Researcher: The target is NAD(P)H-hydrate epimerase from Rhodobacterales, possibly a single domain of it: MRSLERAAIASGRISGLDLMERAGTGVVEAIGEAWPDFRTPADVPRHAVVLCGPGNNGGDGFVVARLLRRRGWKVTLYLYGDPERLPPDARTNHDRWRRIGTLSALPAAPDFSTADLVVDALFGLGLTRPLTGFGPIFSALATAGRPVLAIDLPSGRDADALPDSVGWPSAPCSLAVTFHREKPLHARLRAEGIGVIVKPIGL

The starting binder is a 117-residue nanobody: QLQLVESGGGLVQAGGSMRLSCAASGFTSTYALGWHRQAPGKQRELVAKILRRFTLYDDSVKGRFTISRDNTKNTVYLQMNSLKVEDTAVYYCAAQVYEDGQWRNYWGQGTQVTVSS

Where does it sit?

Modeller: Mainly on the target's loops around Gly145 to Pro147, Gly167 to Ser174 and Gly193, and on the helices carrying Ala34 and Phe138. All structures and outcomes here are computed predictions, and none is confirmed by experiment. Numbering is sequential along each chain, with no antibody scheme applied. Substitutions are always in the binder, and each mutant is compared with its parent, the best design so far.

Researcher: What does p.Leu56Met do in CDR2?

Modeller: Predicted binding is improved, and this mutant becomes the parent. Leucine rests against target Ala34, whereas methionine lies against Trp35 and Ser174. Its longer, flexible side chain probably fits that patch better.

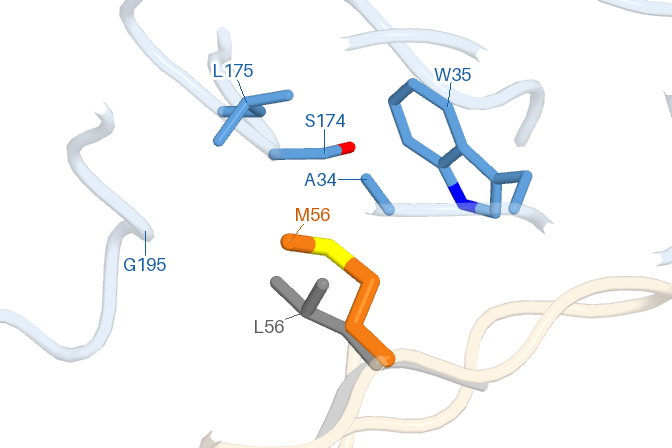
Close-up of p.Leu56Met, with the old side chain gray, the new one orange and target residues, including Ala34, Trp35 and Ser174, blue. Throughout, dashed lines are the polar contacts of just the one model drawn; only those that persist from model to model count as bonds in the text.

Researcher: And p.Gln96Phe in CDR3?

Modeller: It is predicted to bind more weakly, so glutamine stays. Gln96 only grazes target Cys173 and Ile194 in this parent, and the mutant cannot be placed reliably, leaving the cause unclear.

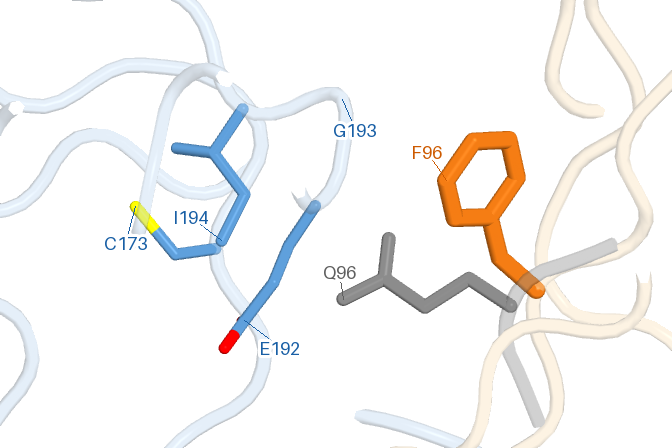
The p.Gln96Phe substitution near target Cys173, Glu192 and Ile194.

Researcher: What about p.Asn105Gly, also in CDR3?

Modeller: A predicted loss, and the parent stands. Asn105 lies against target Glu192, and glycine has no side chain to offer there. That may matter, though the mutant's binding position is uncertain.

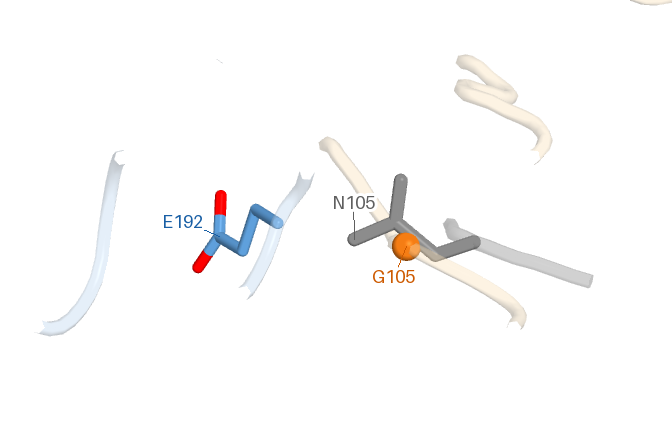
The p.Asn105Gly substitution beside target Glu192.

Researcher: How does p.Arg53Gln fare in CDR2?

Modeller: Predicted binding is essentially unchanged, so it is not kept. Arg53 sits near the target's similarly positive Arg146, which glutamine merely brushes. However, binder Arg52 now comes close to Arg146, perhaps replacing one repulsion with another.

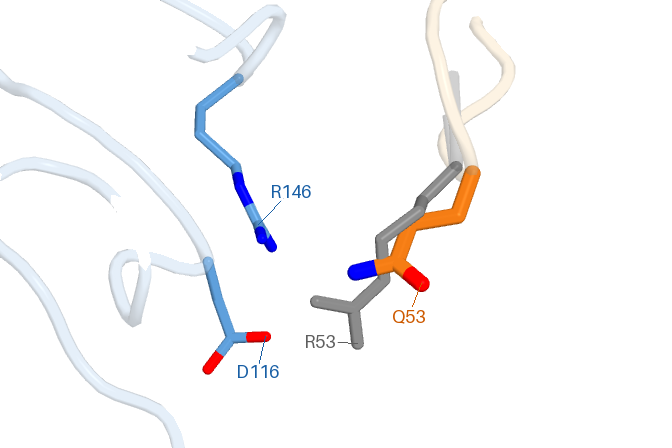
The p.Arg53Gln substitution with target Asp116 and Arg146.

Researcher: What of p.Thr30Asn in CDR1 with p.Gly101Tyr in CDR3?

Modeller: A large predicted gain, and both are carried forward. Thr30 has no stable contact, while Asn30 hydrogen-bonds to the backbone of target Thr143. Gly101 hardly reaches target Pro169, but Tyr101 lies against it and Gly135, and forms a backbone-to-backbone hydrogen bond with target Ser170.

Elsewhere, binder Gln96 and Tyr98 gain hydrogen bonds to the target backbone at Glu192 and Ser170 respectively, while binder Tyr31 loses contacts. The new ring may steady CDR3, but neither substitution can be credited alone.

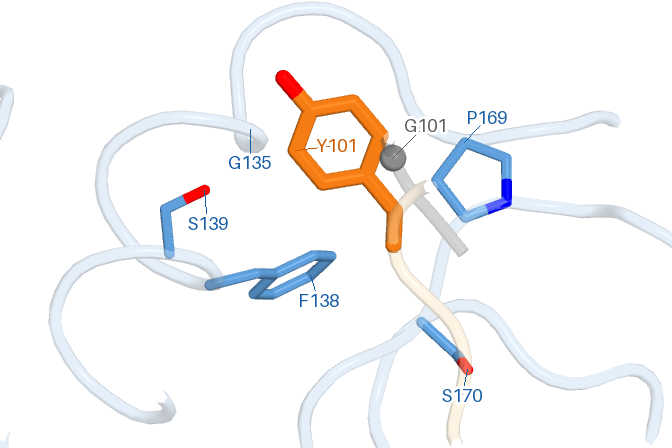
The p.Gly101Tyr substitution with target Gly135, Pro169 and Ser170.

Researcher: And p.Arg53His in CDR2 with p.Trp103Met in CDR3?

Modeller: Predicted affinity is higher, making this the parent. His53 has no lasting contact, giving up arginine's salt bridge with target Asp116 along with its closeness to Arg146. Met103 keeps tryptophan's packing against target Pro172 but loses its hydrogen bond to the Cys173 backbone. Binder Tyr98 gains contact with target Ser139, and binder Asn30 loses its hydrogen bond. Less repulsion may help, but these contacts do not clearly explain the gain.

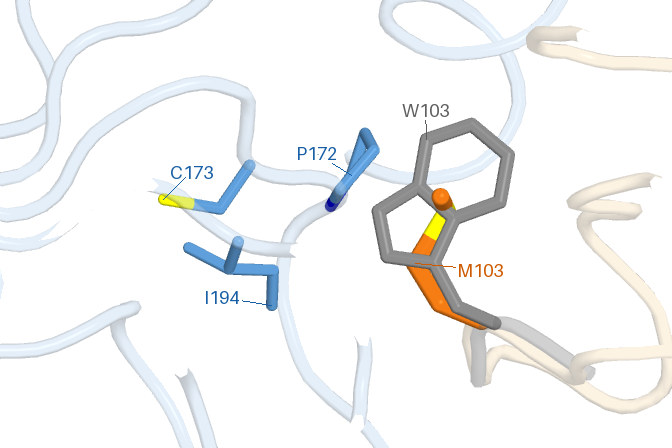
The p.Trp103Met substitution with target Pro172, Cys173 and Ile194.

Researcher: What happens with p.Arg52Tyr and p.Thr55Tyr, both in CDR2?

Modeller: Predicted binding is greatly reduced, and neither is kept. Tyr52 still meets target Gly145, without arginine's charge beside Arg146. Tyr55, like threonine, only skims target Ala34 and Trp35, and now Asp37 too. Binder Phe54 gains contact with target Asp116, while binder Tyr98 leaves target Ser139. Such modest shifts leave the size of the loss unexplained.

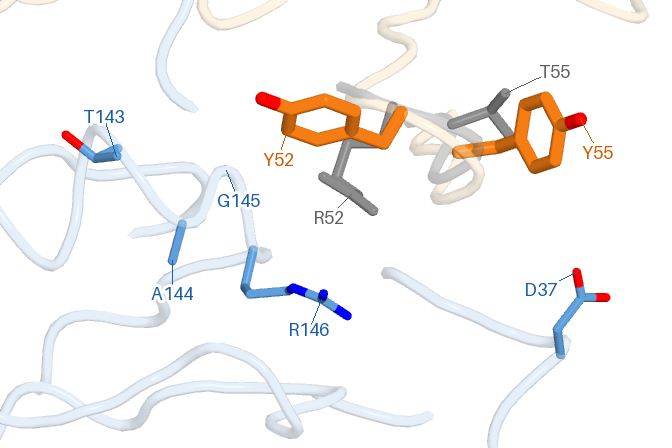
The p.Arg52Tyr and p.Thr55Tyr substitutions with target Asp37, Gly145 and Arg146.

Researcher: How about p.Tyr31Asp in CDR1 with p.Phe54Tyr in CDR2?

Modeller: This mutant is predicted to bind more tightly and becomes the parent. Tyr54 preserves phenylalanine's packing against target Phe38 and Pro147, and adds packing and a hydrogen bond with Asp116, a natural partner for its hydroxyl. Asp31 gives up tyrosine's contacts with target Arg146, Pro172 and Ser174, but binder Asn30 regains its bond to target Thr143 and meets Gly145. The benefit could come from either loop.

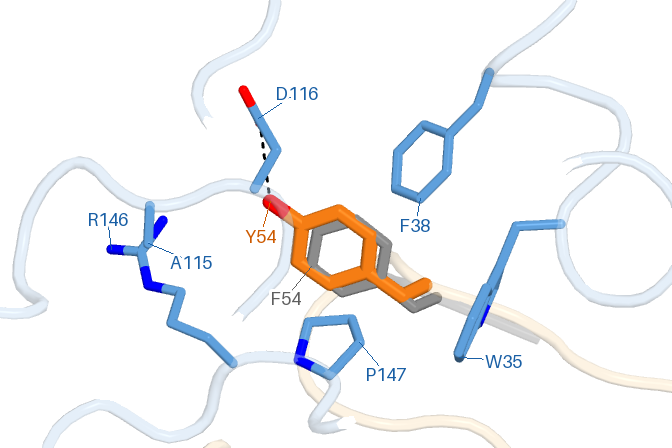
The p.Phe54Tyr substitution with target Phe38, Asp116 and Pro147.

Researcher: And p.Tyr54Ile with p.Tyr101Leu?

Modeller: That pair is inferior by the computed score, so both tyrosines stay. Ile54 keeps target Pro147 but trades Phe38 and Asp116, hydrogen bond included, for Trp35 and Asp37. Leu101 retains tyrosine's contacts, while binder Gln102 loses its bond to the target's Trp168 backbone. Position 54 looks the likelier cause, though it is not isolated.

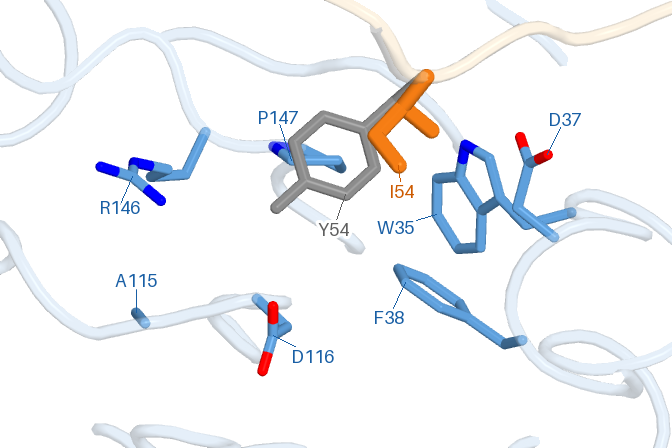
The p.Tyr54Ile substitution with target Trp35, Phe38, Asp116 and Pro147.

Researcher: What do p.Asn30Tyr and p.Gln96Lys do together?

Modeller: Predicted affinity is much lower, and the parent remains. Asn30 and Gln96 hydrogen-bond to the target backbone at Thr143 and Glu192 respectively. Replacing both amides may remove those anchors, but the mutant has no dependable modelled position to confirm it.

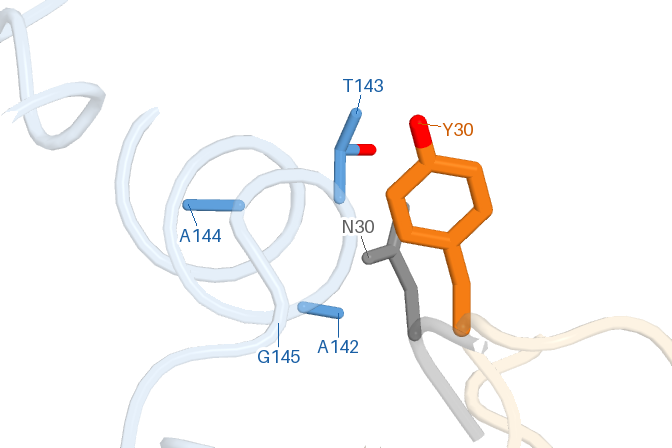
The p.Asn30Tyr substitution near target Thr143 and Gly145.

Researcher: What about p.Tyr98Val in CDR3?

Modeller: Predicted binding is reduced, so tyrosine stays. Valine still touches target Ala142 and Pro172, but loses Phe138 and the hydrogen bond to the Ser170 backbone. It lacks a hydroxyl and seems too short to span this patch.

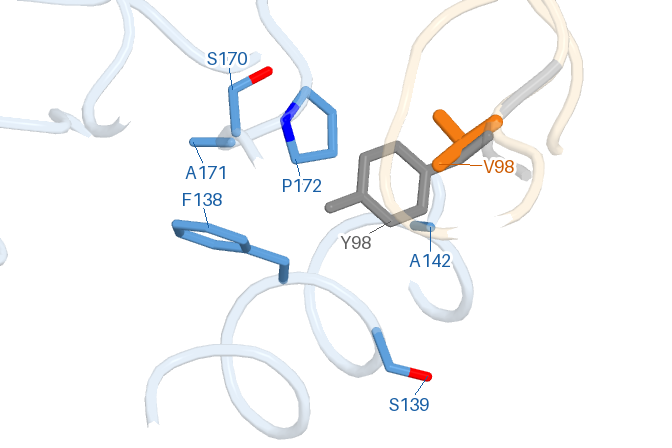
The p.Tyr98Val substitution with target Phe138, Ala142, Ser170 and Pro172.

Researcher: And p.Leu51Trp in CDR2 with p.Tyr98Ile?

Modeller: A large predicted loss, and neither is adopted. Leu51 fits against target Gly145 and Arg146, where tryptophan might be too bulky, and isoleucine cannot supply tyrosine's side-chain hydrogen bond. Both ideas are tentative, because the mutant cannot be positioned with confidence.

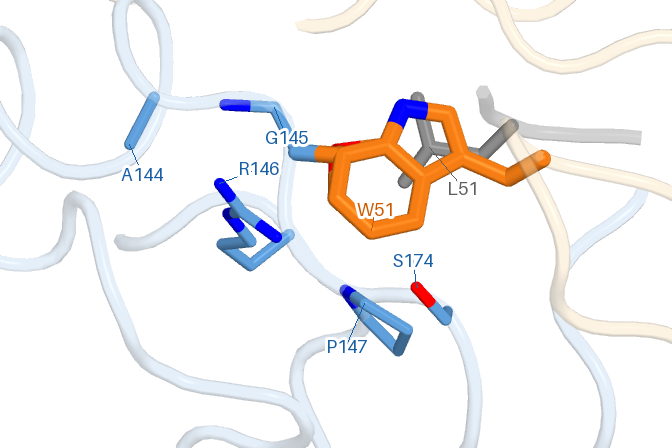
The p.Leu51Trp substitution near target Gly145, Arg146 and Pro147.

Researcher: How does p.Tyr98Leu compare with the parent?

Modeller: It is predicted to bind more weakly and is set aside. Leucine keeps tyrosine's packing against target Phe138, Ala142 and Pro172, yet loses the Ser170 hydrogen bond. Binder Gln102 also loses its bond to target Trp168. This suggests that hydrophobic contact alone cannot replace tyrosine here.

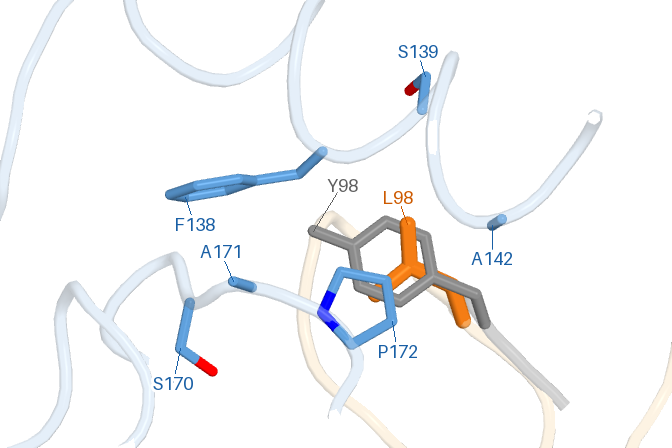
The p.Tyr98Leu substitution with target Phe138, Ala142, Ser170 and Pro172.

Researcher: What of p.Met56Ser with p.Tyr98Trp?

Modeller: Predicted affinity is lower, so the parent holds. Trp98 preserves tyrosine's contacts, including the hydrogen bond, and adds target Ser139. Ser56 keeps target Trp35 but loses methionine's packing against Ser174 and Leu175. Elsewhere, binder Gln96 gains a bond to target Gly193, and binder Asn105 loses one to target Glu192. Shortening residue 56 is a plausible cause, but tryptophan's bulk may also carry a cost.

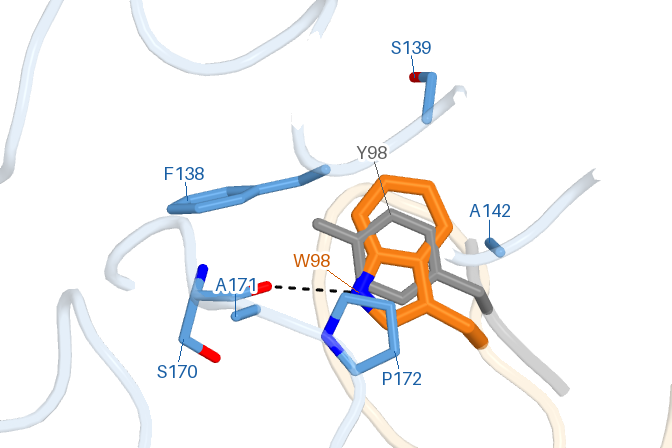
The p.Tyr98Trp substitution with target Phe138, Ser139, Ser170 and Pro172.

Researcher: What does p.Arg52Trp do?

Modeller: Predicted binding is reduced, and arginine stays. Tryptophan keeps contact with target Arg146 and removes the like-charge pairing, but loses Gly145. Arginine's fit along this loop may outweigh the repulsion.

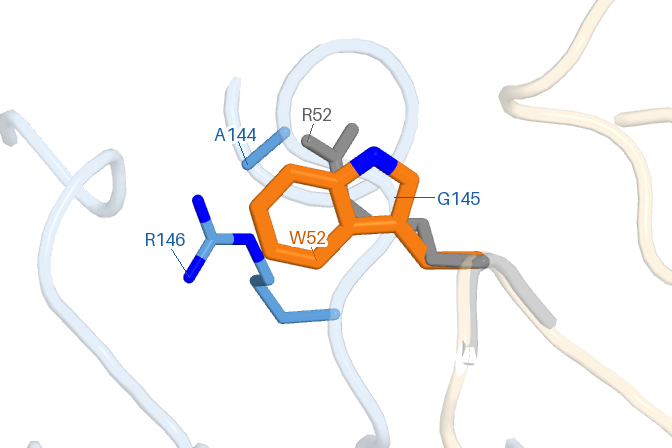
The p.Arg52Trp substitution with target Ala144, Gly145 and Arg146.

Researcher: And p.Asn30Tyr with p.Arg52Asp?

Modeller: This is a predicted loss, so neither is kept. Tyr30 rests against target Thr143 without asparagine's hydrogen bond or Gly145 contact. Asp52 could in principle attract target Arg146, yet it loses arginine's packing there and only grazes Gly145. Either substitution could be responsible.

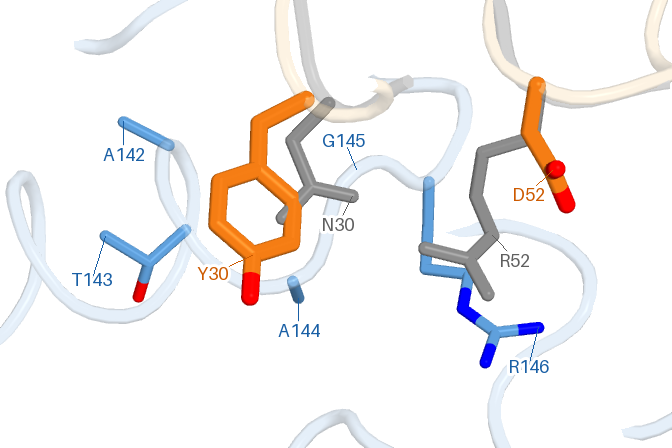
The p.Asn30Tyr and p.Arg52Asp substitutions with target Thr143, Gly145 and Arg146.

Researcher: Which design comes out best overall?

Modeller: The one carrying p.Thr30Asn, p.Tyr31Asp, p.Arg53His, p.Phe54Tyr, p.Leu56Met, p.Gly101Tyr and p.Trp103Met. It is predicted to bind far more tightly than the starting nanobody, with a confidently modelled interface.

Its sequence is: QLQLVESGGGLVQAGGSMRLSCAASGFTSNDALGWHRQAPGKQRELVAKILRHYTMYDDSVKGRFTISRDNTKNTVYLQMNSLKVEDTAVYYCAAQVYEDYQMRNYWGQGTQVTVSS

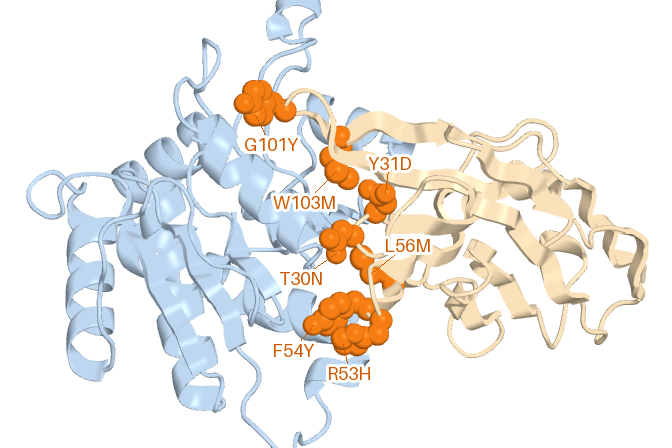
The whole final complex, with the target pale blue, the binder pale orange and side chains that differ from the start as orange spheres.

Researcher: What does this target want from a binder?

Modeller: The predictions favor side chains that combine packing with hydrogen bonds, mostly to the target's backbone. The clearest case is binder Tyr98, which spans target Phe138, Ala142 and Pro172 while bonding to Ser170. Binder Tyr101 and Met103 cover target Pro169 and Pro172, and the binder's amides Asn30, Gln96 and Asn105 hold the target backbone at Thr143 and Glu192.

In CDR2, they favor a long, flexible hydrophobic residue at 56, a hydroxyl-bearing ring at 54 facing target Asp116, and arginine at 52 despite the nearby positive charge. The evidence for binder positions 30, 54, 101 and 103 comes only from paired substitutions, so it is less certain.

They argue against aliphatic residues at 98, phenylalanine at 96, glycine at 105 and tryptophan at 52, and more tentatively against large rings at 30, 51 and 55. Removing an apparent charge repulsion is not enough by itself to secure a predicted gain.